# A nanobody against a recombinase catalytic domain

A glutamine on one of the target's strands sits between two binder loops, hydrogen-bonding to the backbone of each. The target is a resolvase/invertase-type recombinase catalytic domain-containing protein from Rhodobacterales, and the binder is a 124-residue nanobody.

Target sequence: MSDEIRYAVIYARSATENPAGIQAQISECKDRADGSGLQVERIFQDIGSGVEGDRPGLQSMMDFLKSRQDQKMVVVTAGLSRIARCDDLSRKIRAEFANRNAVCWYVNAHIDQQNLID

Starting nanobody: EVQLVESGGGLVQPGGSLRLSCAASGRTFLILLMGWYRQAPGKGRELVAGINTIENRTGYADSVKGRFTISRDNAKNTLYLQMNSLRPEDTAVYYCAFATEYAPRLREEDFSYWGQGTLVTVSS

This is the structural model for those sequences.
């Protein structure tokens, strides 16, 4: 596998139907990826709680990462709470990224539940 | 989830014009890719025109460049295809397609939501 990271995917989530909020997350993530010289190959989104398992966008992302396992990828998200609302679920999901040769970057390094409703 | 309904198809003579509309309803995802596809009898479905909302780019099939214009009205969740200088070979069922997942190329498999189609017949 290549040690050079050249590609990113973006994951965004809103607890409710909020296209403007999803767009803001995507814009922040794209700016970070572009500023780091990464090409965004896919963008995935979900509408739903960060504590529930019905997340078809996340599943699509996992499938894509698995299909590209020979290349290290970056998953860019607006904050830790976008991956999951609780720490245990978030750790499980990030372990699944690692199993698929991916690392996760957060635009805001803090857990950022105050900016968006899950 | 998202339901798409096309309208505006019909019978028109060569050289004529039609405007297709595609109305979206249902769950309000952010729409990342939008496209018009067409399928002539006995042929595969092909991309006619598309919008990449992330890169703010539009694209057209070579066969329709200069004659067709894709546009949208975000306030009304509506996608349009203005078709001018129509030819018999433009006869097809036209489908609108939306994607809530992004890919940089407008491939058919990247679209998750499809309308049922509207028939355009161009005949003298």
């Amino acid at each position: 596998m290549s040690d050079e990271i050249r590609y990113a995917v973006i994951y965004a989530r809103s607890a409710t139907e909020n296209p403007a909020g999803i767009q803001a997350q995507i814009s922040e993530c794209k700016d970070r990826a572009d500023g780091s010289g990464l090409q965004v190959e896919r963008i995935f989104q979900d509408i739903g709680s960060g504590v529930e398992g019905d997340r078809p966008g996340l599943q699509s992302m996992m499938d894509f990462l698995k299909s590209r396992q020979d290349q290290k990828m970056v998953v860019v998200t607006a904050g830790l709470s976008r991956i999951a609302r609780c720490d245990d679920l978030s750790r499980k999901i990030r372990a699944e990224f690692a199993n698929r040769n991916a690392v996760c970057w957060y635009v805001n390094a803090h857990i950022d539940q105050q900016n968006l409703i899950d | 989830e998202v339901q798409l309904v096309e309208s505006g198809g019909g019978l028109v003579q060569p050289g004529g014009s039609l405007r297709l509309s595609c109305a979206a309803s249902g769950r309000t995802f952010l729409i990342l890719l939008m496209g018009w596809y067409r399928q002539a009898p006995g042929k595969g479905r092909e991309l006619v025109a598309g919008i990449n909302t992330i890169e703010n780019r539009t694209g057209y099939a070579d066969s329709v460049k200069g004659r067709f214009t894709i546009s949208r009205d975000n306030a009304k969740n509506t996608l349009y295809l203005q078709m001018n200088s129509l030819r018999p070979e433009d006869t097809a069922v036209y489908y609108c397609a939306f994607a809530t997942e992004y890919a940089p190329r407008l491939r058919e498999e990247d679209f998750s939501y499809w309308g049922q189609g509207t028939l355009v017949t161009v005949s003298s």

Every structure and outcome here comes from computation, not laboratory measurement. Each mutant is made from the running best, initially the starting nanobody. Numbering is sequential along each chain and follows no antibody scheme.

## CDR1 beside target Ile47

Mutant 1 changes arginine 27 to methionine. The arginine lies against target Ile47 and hydrogen-bonds to its backbone. Which is predicted to bind more tightly, the mutant or the running best?

Prediction: The running best. Met27 finds no stable contact, and binder Thr28 loses its hydrogen bonds to target Glu17 and its contact with Pro19, although binder Phe29 gains target Asp46. The arginine may steady the whole loop.

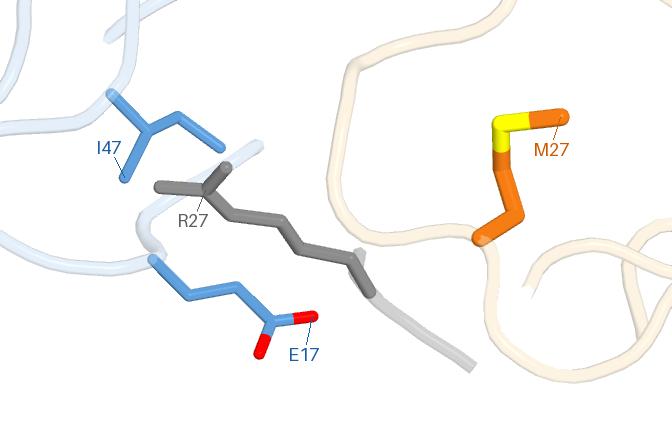
Arginine 27 to methionine near target Glu17 and Ile47, with the old side chain gray, the new one orange and target residues blue. Dashes in these pictures mark polar contacts in a single prediction; only those that persist from model to model count as bonds in the text.

## CDR3 and CDR2 along the strand and helix

Mutant 2 changes threonine 100 to lysine in CDR3, where the threonine's backbone hydrogen-bonds to target Gln45. Is this binder expected to be at least as good as the running best?

Prediction: No, it falls far short. No reliable binding arrangement emerges. A longer side chain may fit poorly where the backbone approaches the target so closely.

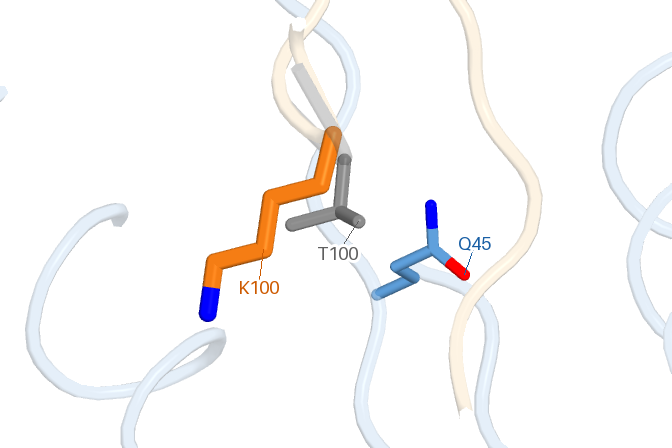
Threonine 100 to lysine, beside target Gln45.

Mutant 3 changes isoleucine 54 to proline in CDR2. The isoleucine touches both Lys30 on the target's helix and Ile43 on its strand. Would you expect this to help engagement?

Prediction: No, it should hinder engagement severely. The nanobody's placement becomes uncertain. Proline probably gives up hydrophobic contact, and its constrained backbone may distort the loop.

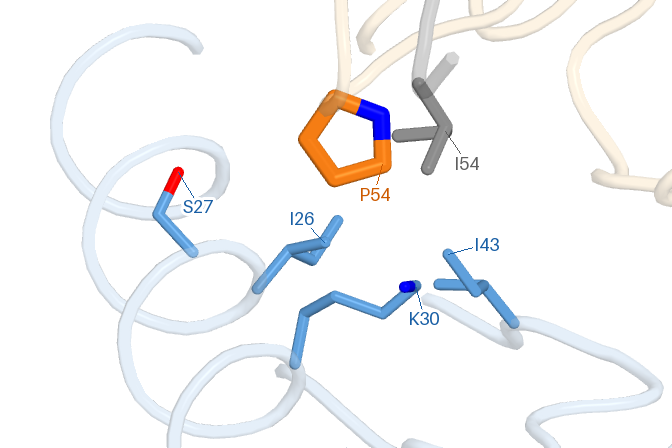
Isoleucine 54 to proline, among target Ile26, Ser27, Lys30 and Ile43.

Mutant 4 changes tyrosine 102 to threonine in CDR3. The tyrosine rests on target Arg42 and Ile43, with a backbone-to-backbone hydrogen bond to the latter. Does the replacement improve predicted binding?

Prediction: No, it makes it much worse. The complex cannot be modelled with confidence. Threonine may be too small to cover the surface beneath the ring.

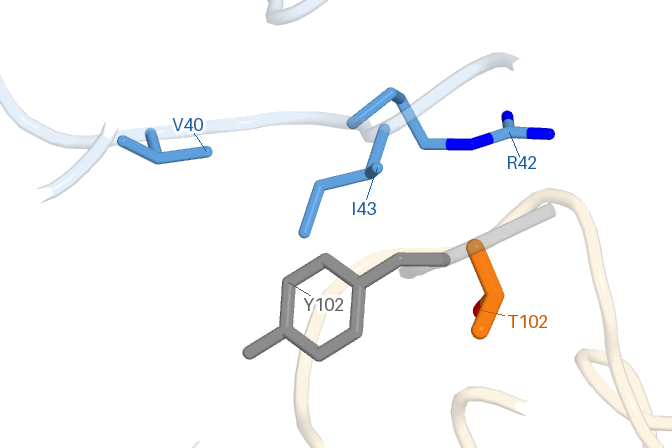
Tyrosine 102 to threonine, near target Val40, Arg42 and Ile43.

Mutant 5 changes glutamate 101 to leucine. The glutamate lies against target Phe44 and hydrogen-bonds to Ser60. Between this mutant and the running best, which has the tighter modelled binding?

Prediction: The running best, by a wide margin. The mutant has no well-defined position on the target. Leucine could suit a phenylalanine neighbour, so the missing polar group may be what matters.

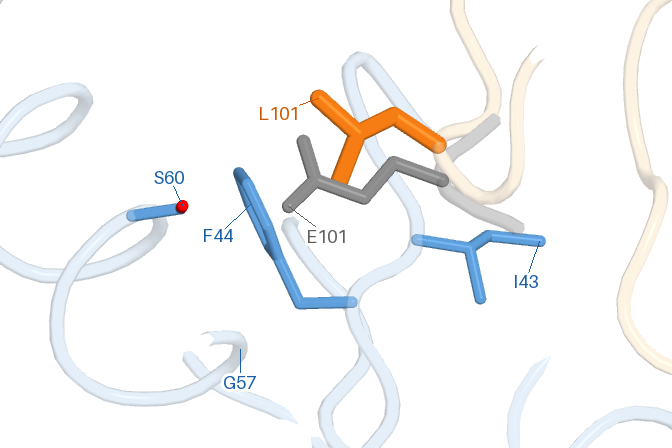
Glutamate 101 to leucine, with target Ile43, Phe44, Gly57 and Ser60.

Mutant 6 changes tyrosine 102 to valine, replacing the ring over target Arg42 and Ile43 with a branched hydrocarbon. Is it predicted to at least match the running best?

Prediction: No, it falls well below it. No dependable complex emerges, suggesting that a small hydrophobic group cannot stand in for a broad ring.

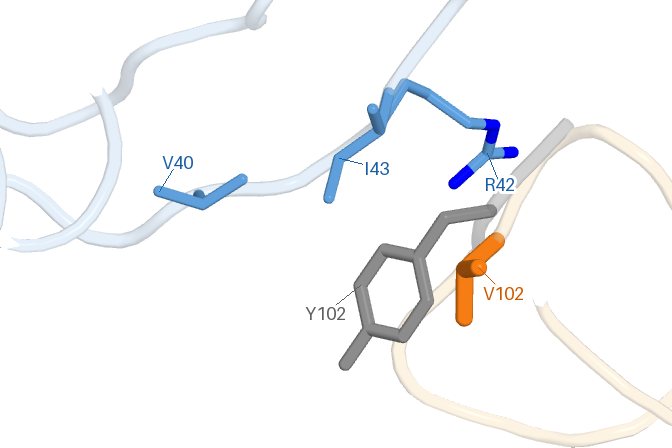
Tyrosine 102 to valine, overlaid on the earlier design's pose, near target Val40, Arg42 and Ile43.

Mutant 7 changes glutamate 55 to phenylalanine in CDR2. The glutamate forms a salt bridge with target Lys30. Should we expect better engagement?

Prediction: No, engagement should suffer. Phe55 still touches the lysine, but nonpolar contact apparently does not repay the lost charge pairing.

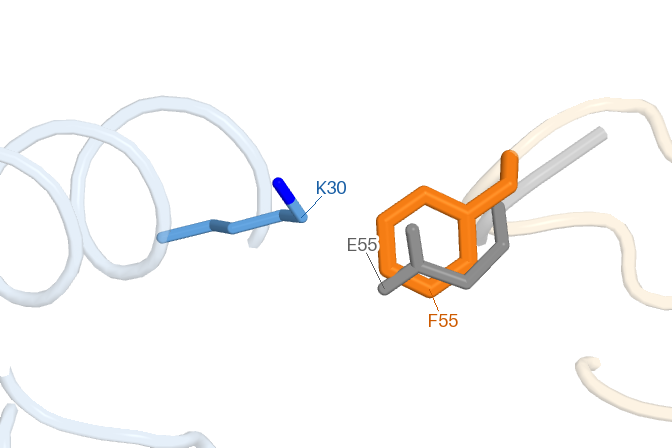
Glutamate 55 to phenylalanine, beside target Lys30.

## CDR1 near target Glu17 and Ile47

Mutant 8 changes threonine 28 to lysine. The threonine touches target Glu17 and Pro19, hydrogen-bonding to Glu17 through both backbone and side chain. Does this improve computed binding?

Prediction: Yes, and the mutant becomes the running best. Lys28 touches both residues without those hydrogen bonds. A positive charge near the acidic Glu17 may help, though no salt bridge appears.

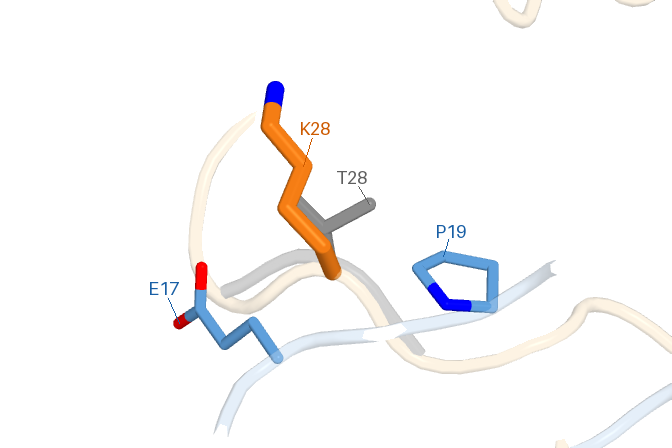
Threonine 28 to lysine, near target Glu17 and Pro19.

Mutant 9, carrying Lys28, changes arginine 27 to alanine. The arginine contacts target Ile47 and bonds to its backbone. Is the mutant or the running best expected to hold the target more tightly?

Prediction: The running best, by far. Ala27 makes no lasting contact. Binder Phe29 picks up target Asp46, and packing against target Lys30 passes from binder Ile54 to Glu55. As with methionine, losing arginine's hydrogen bond may let the binder shift.

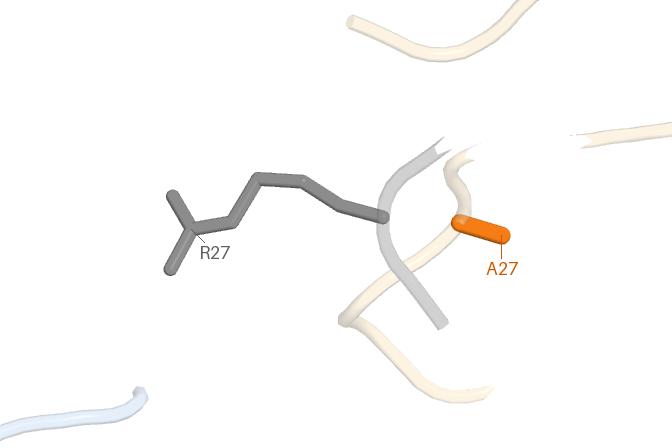
Arginine 27 to alanine, with the old binder overlaid on the new pose and no target residue near enough to draw.

## CDR3 along the target strand

Mutant 10 changes threonine 100 to leucine, at the backbone hydrogen bond to target Gln45. We need predicted binding no weaker than that of the running best. Does it clear that bar?

Prediction: No, it misses badly. The bond survives, and binder Lys28 even gains a backbone hydrogen bond to target Glu17, so the contacts do not explain the result. Since lysine also fares poorly, threonine's compact shape may support the loop.

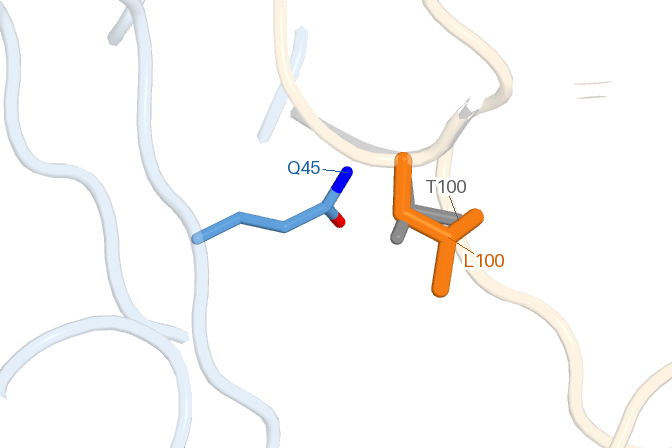
Threonine 100 to leucine, beside target Gln45.

Mutant 11 changes tyrosine 102 to aspartate, putting a negative charge where the ring meets target Arg42 and Ile43. Would you expect that to help the binder engage?

Prediction: No, it should be a major hindrance. The binder cannot be placed reliably. Any attraction to the arginine seems insufficient to replace the aromatic surface.

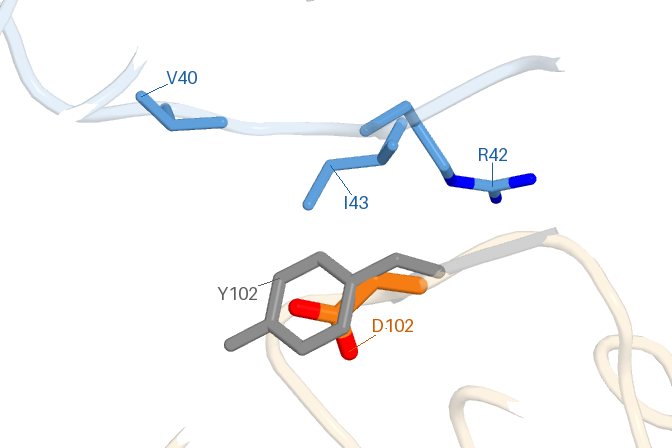
Tyrosine 102 to aspartate, near target Val40, Arg42 and Ile43.

Mutant 12 changes tyrosine 102 to glutamate, an acid with longer reach, at the same contact with target Arg42 and Ile43. Does modelled binding improve?

Prediction: No, it worsens sharply. The arrangement is again uncertain, suggesting that extra reach does not make an acid a substitute for the ring.

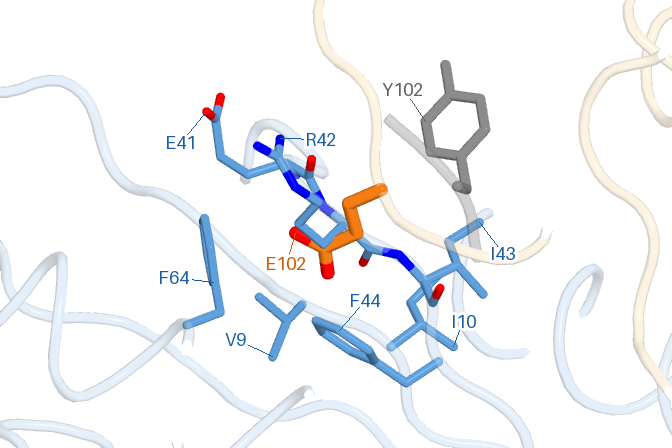
Tyrosine 102 to glutamate, overlaid on the earlier design's pose, with target residues including Glu41, Arg42, Ile43 and Phe44.

Mutant 13 changes tyrosine 102 to tryptophan, enlarging the side chain that covers target Arg42 and Ile43. Compared side by side, is the mutant or the running best the tighter predicted binder?

Prediction: The mutant, which becomes the running best. Trp102 keeps those contacts and the backbone bond to Ile43, and extends to target Val40 and Glu41. The wider coverage probably outweighs the accompanying loss of the salt bridge between binder Glu55 and target Lys30.

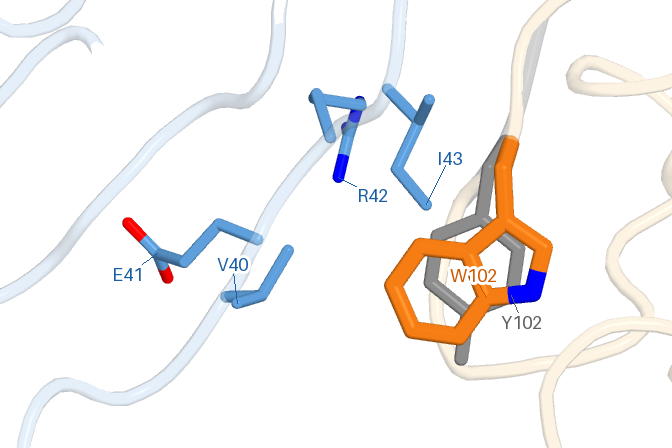
Tyrosine 102 to tryptophan, with target Val40, Glu41, Arg42 and Ile43.

## Nonpolar side chains on the helix and strand

Mutant 14, carrying Lys28 and Trp102, changes leucine 30 to tryptophan in CDR1. The leucine nestles against target Pro19, Ile22 and Gln23, while its backbone hydrogen-bonds to Gln45. Is this mutant expected to equal or surpass the running best?

Prediction: No, it lags far behind. Trp30 keeps the same partners, while binder Trp102 loses target Glu41. That small change hardly explains so large a drop, but the bulky ring may strain the fit against the helix.

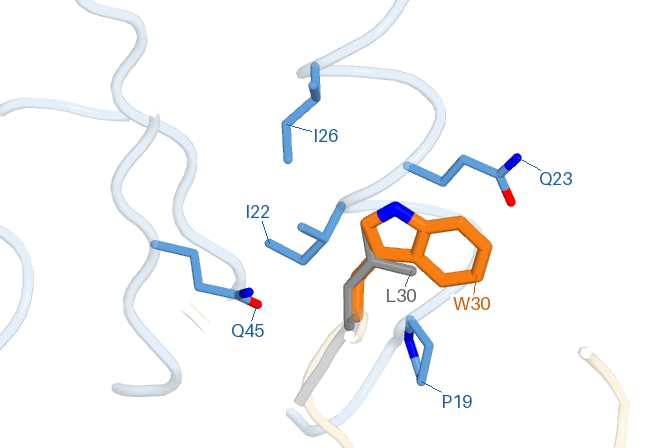
Leucine 30 to tryptophan, among target Pro19, Ile22, Gln23, Ile26 and Gln45.

Mutant 15 changes alanine 103 to valine in CDR3, where the alanine touches target Arg42. Would you expect engagement to benefit?

Prediction: No, it should weaken. Val103 still meets the arginine, but binder Trp102 loses contact with target Glu41. The added bulk may nudge the neighbouring ring aside.

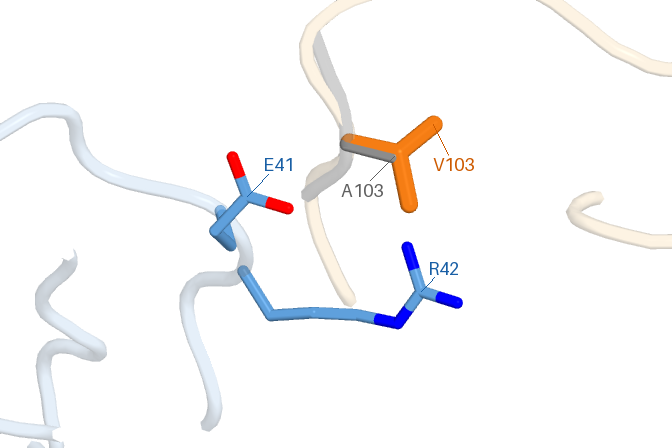
Alanine 103 to valine, near target Glu41 and Arg42.

Mutant 16 changes phenylalanine 29 to isoleucine in CDR1. The phenylalanine lies across target Gln45 and Ile47. Does this replacement strengthen predicted binding?

Prediction: No, it is roughly neutral, and the running best keeps Phe29. Ile29 touches the same residues, and binder Lys28 gains a backbone hydrogen bond to target Glu17. Hydrophobic contact seems sufficient here without a ring.

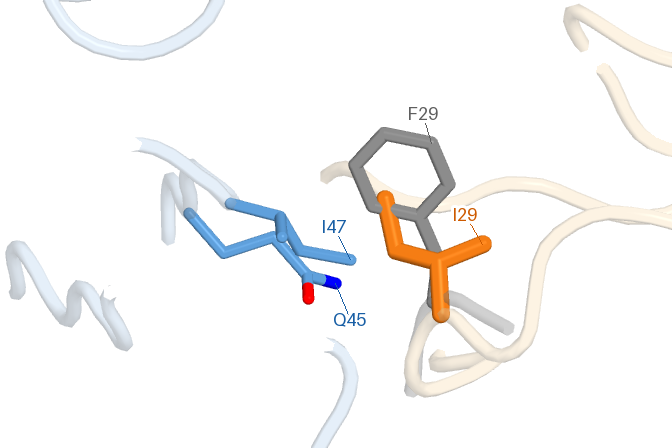
Phenylalanine 29 to isoleucine, beside target Gln45 and Ile47.

## The whole interface

The best design overall is mutant 13, which carries threonine 28 to lysine and tyrosine 102 to tryptophan. It is predicted to bind far better than the starting nanobody, and its interface is modelled with confidence.

Final nanobody: EVQLVESGGGLVQPGGSLRLSCAASGRKFLILLMGWYRQAPGKGRELVAGINTIENRTGYADSVKGRFTISRDNAKNTLYLQMNSLRPEDTAVYYCAFATEWAPRLREEDFSYWGQGTLVTVSS

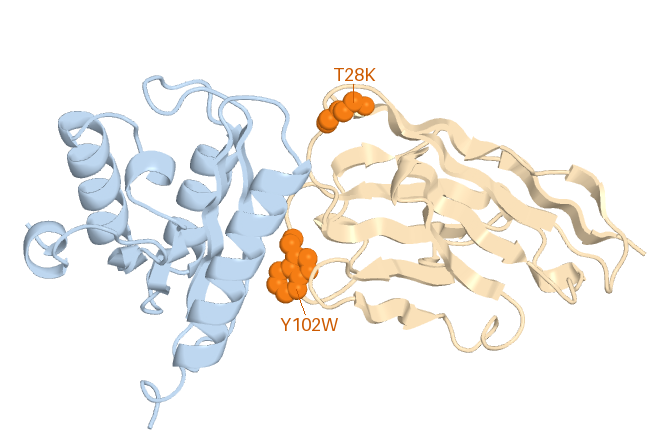
The final complex, with the target pale blue, the binder pale orange and side chains that differ from the start as orange spheres.

The predictions favor a binder that follows the target's strand, with backbone hydrogen bonds from binder positions 30 and 100 to Gln45 and from 102 to Ile43. In CDR3, they favor a large aromatic at 102, tryptophan above tyrosine, flanked by compact Thr100, hydrogen-bonding Glu101 and small Ala103.

In CDR1, they favor Arg27 for reaching the backbone of target Ile47, lysine at 28 beside target Glu17, either phenylalanine or isoleucine at 29, and a moderately sized leucine at 30 against the helix. In CDR2, they favor Ile54 spanning helix and strand, and glutamate over phenylalanine at 55, although the final design lacks its salt bridge.

The replacements they weigh against are small or acidic residues at 102, proline at 54, nonpolar substitutes at 27 or 101, and added bulk at 30, 100 or 103.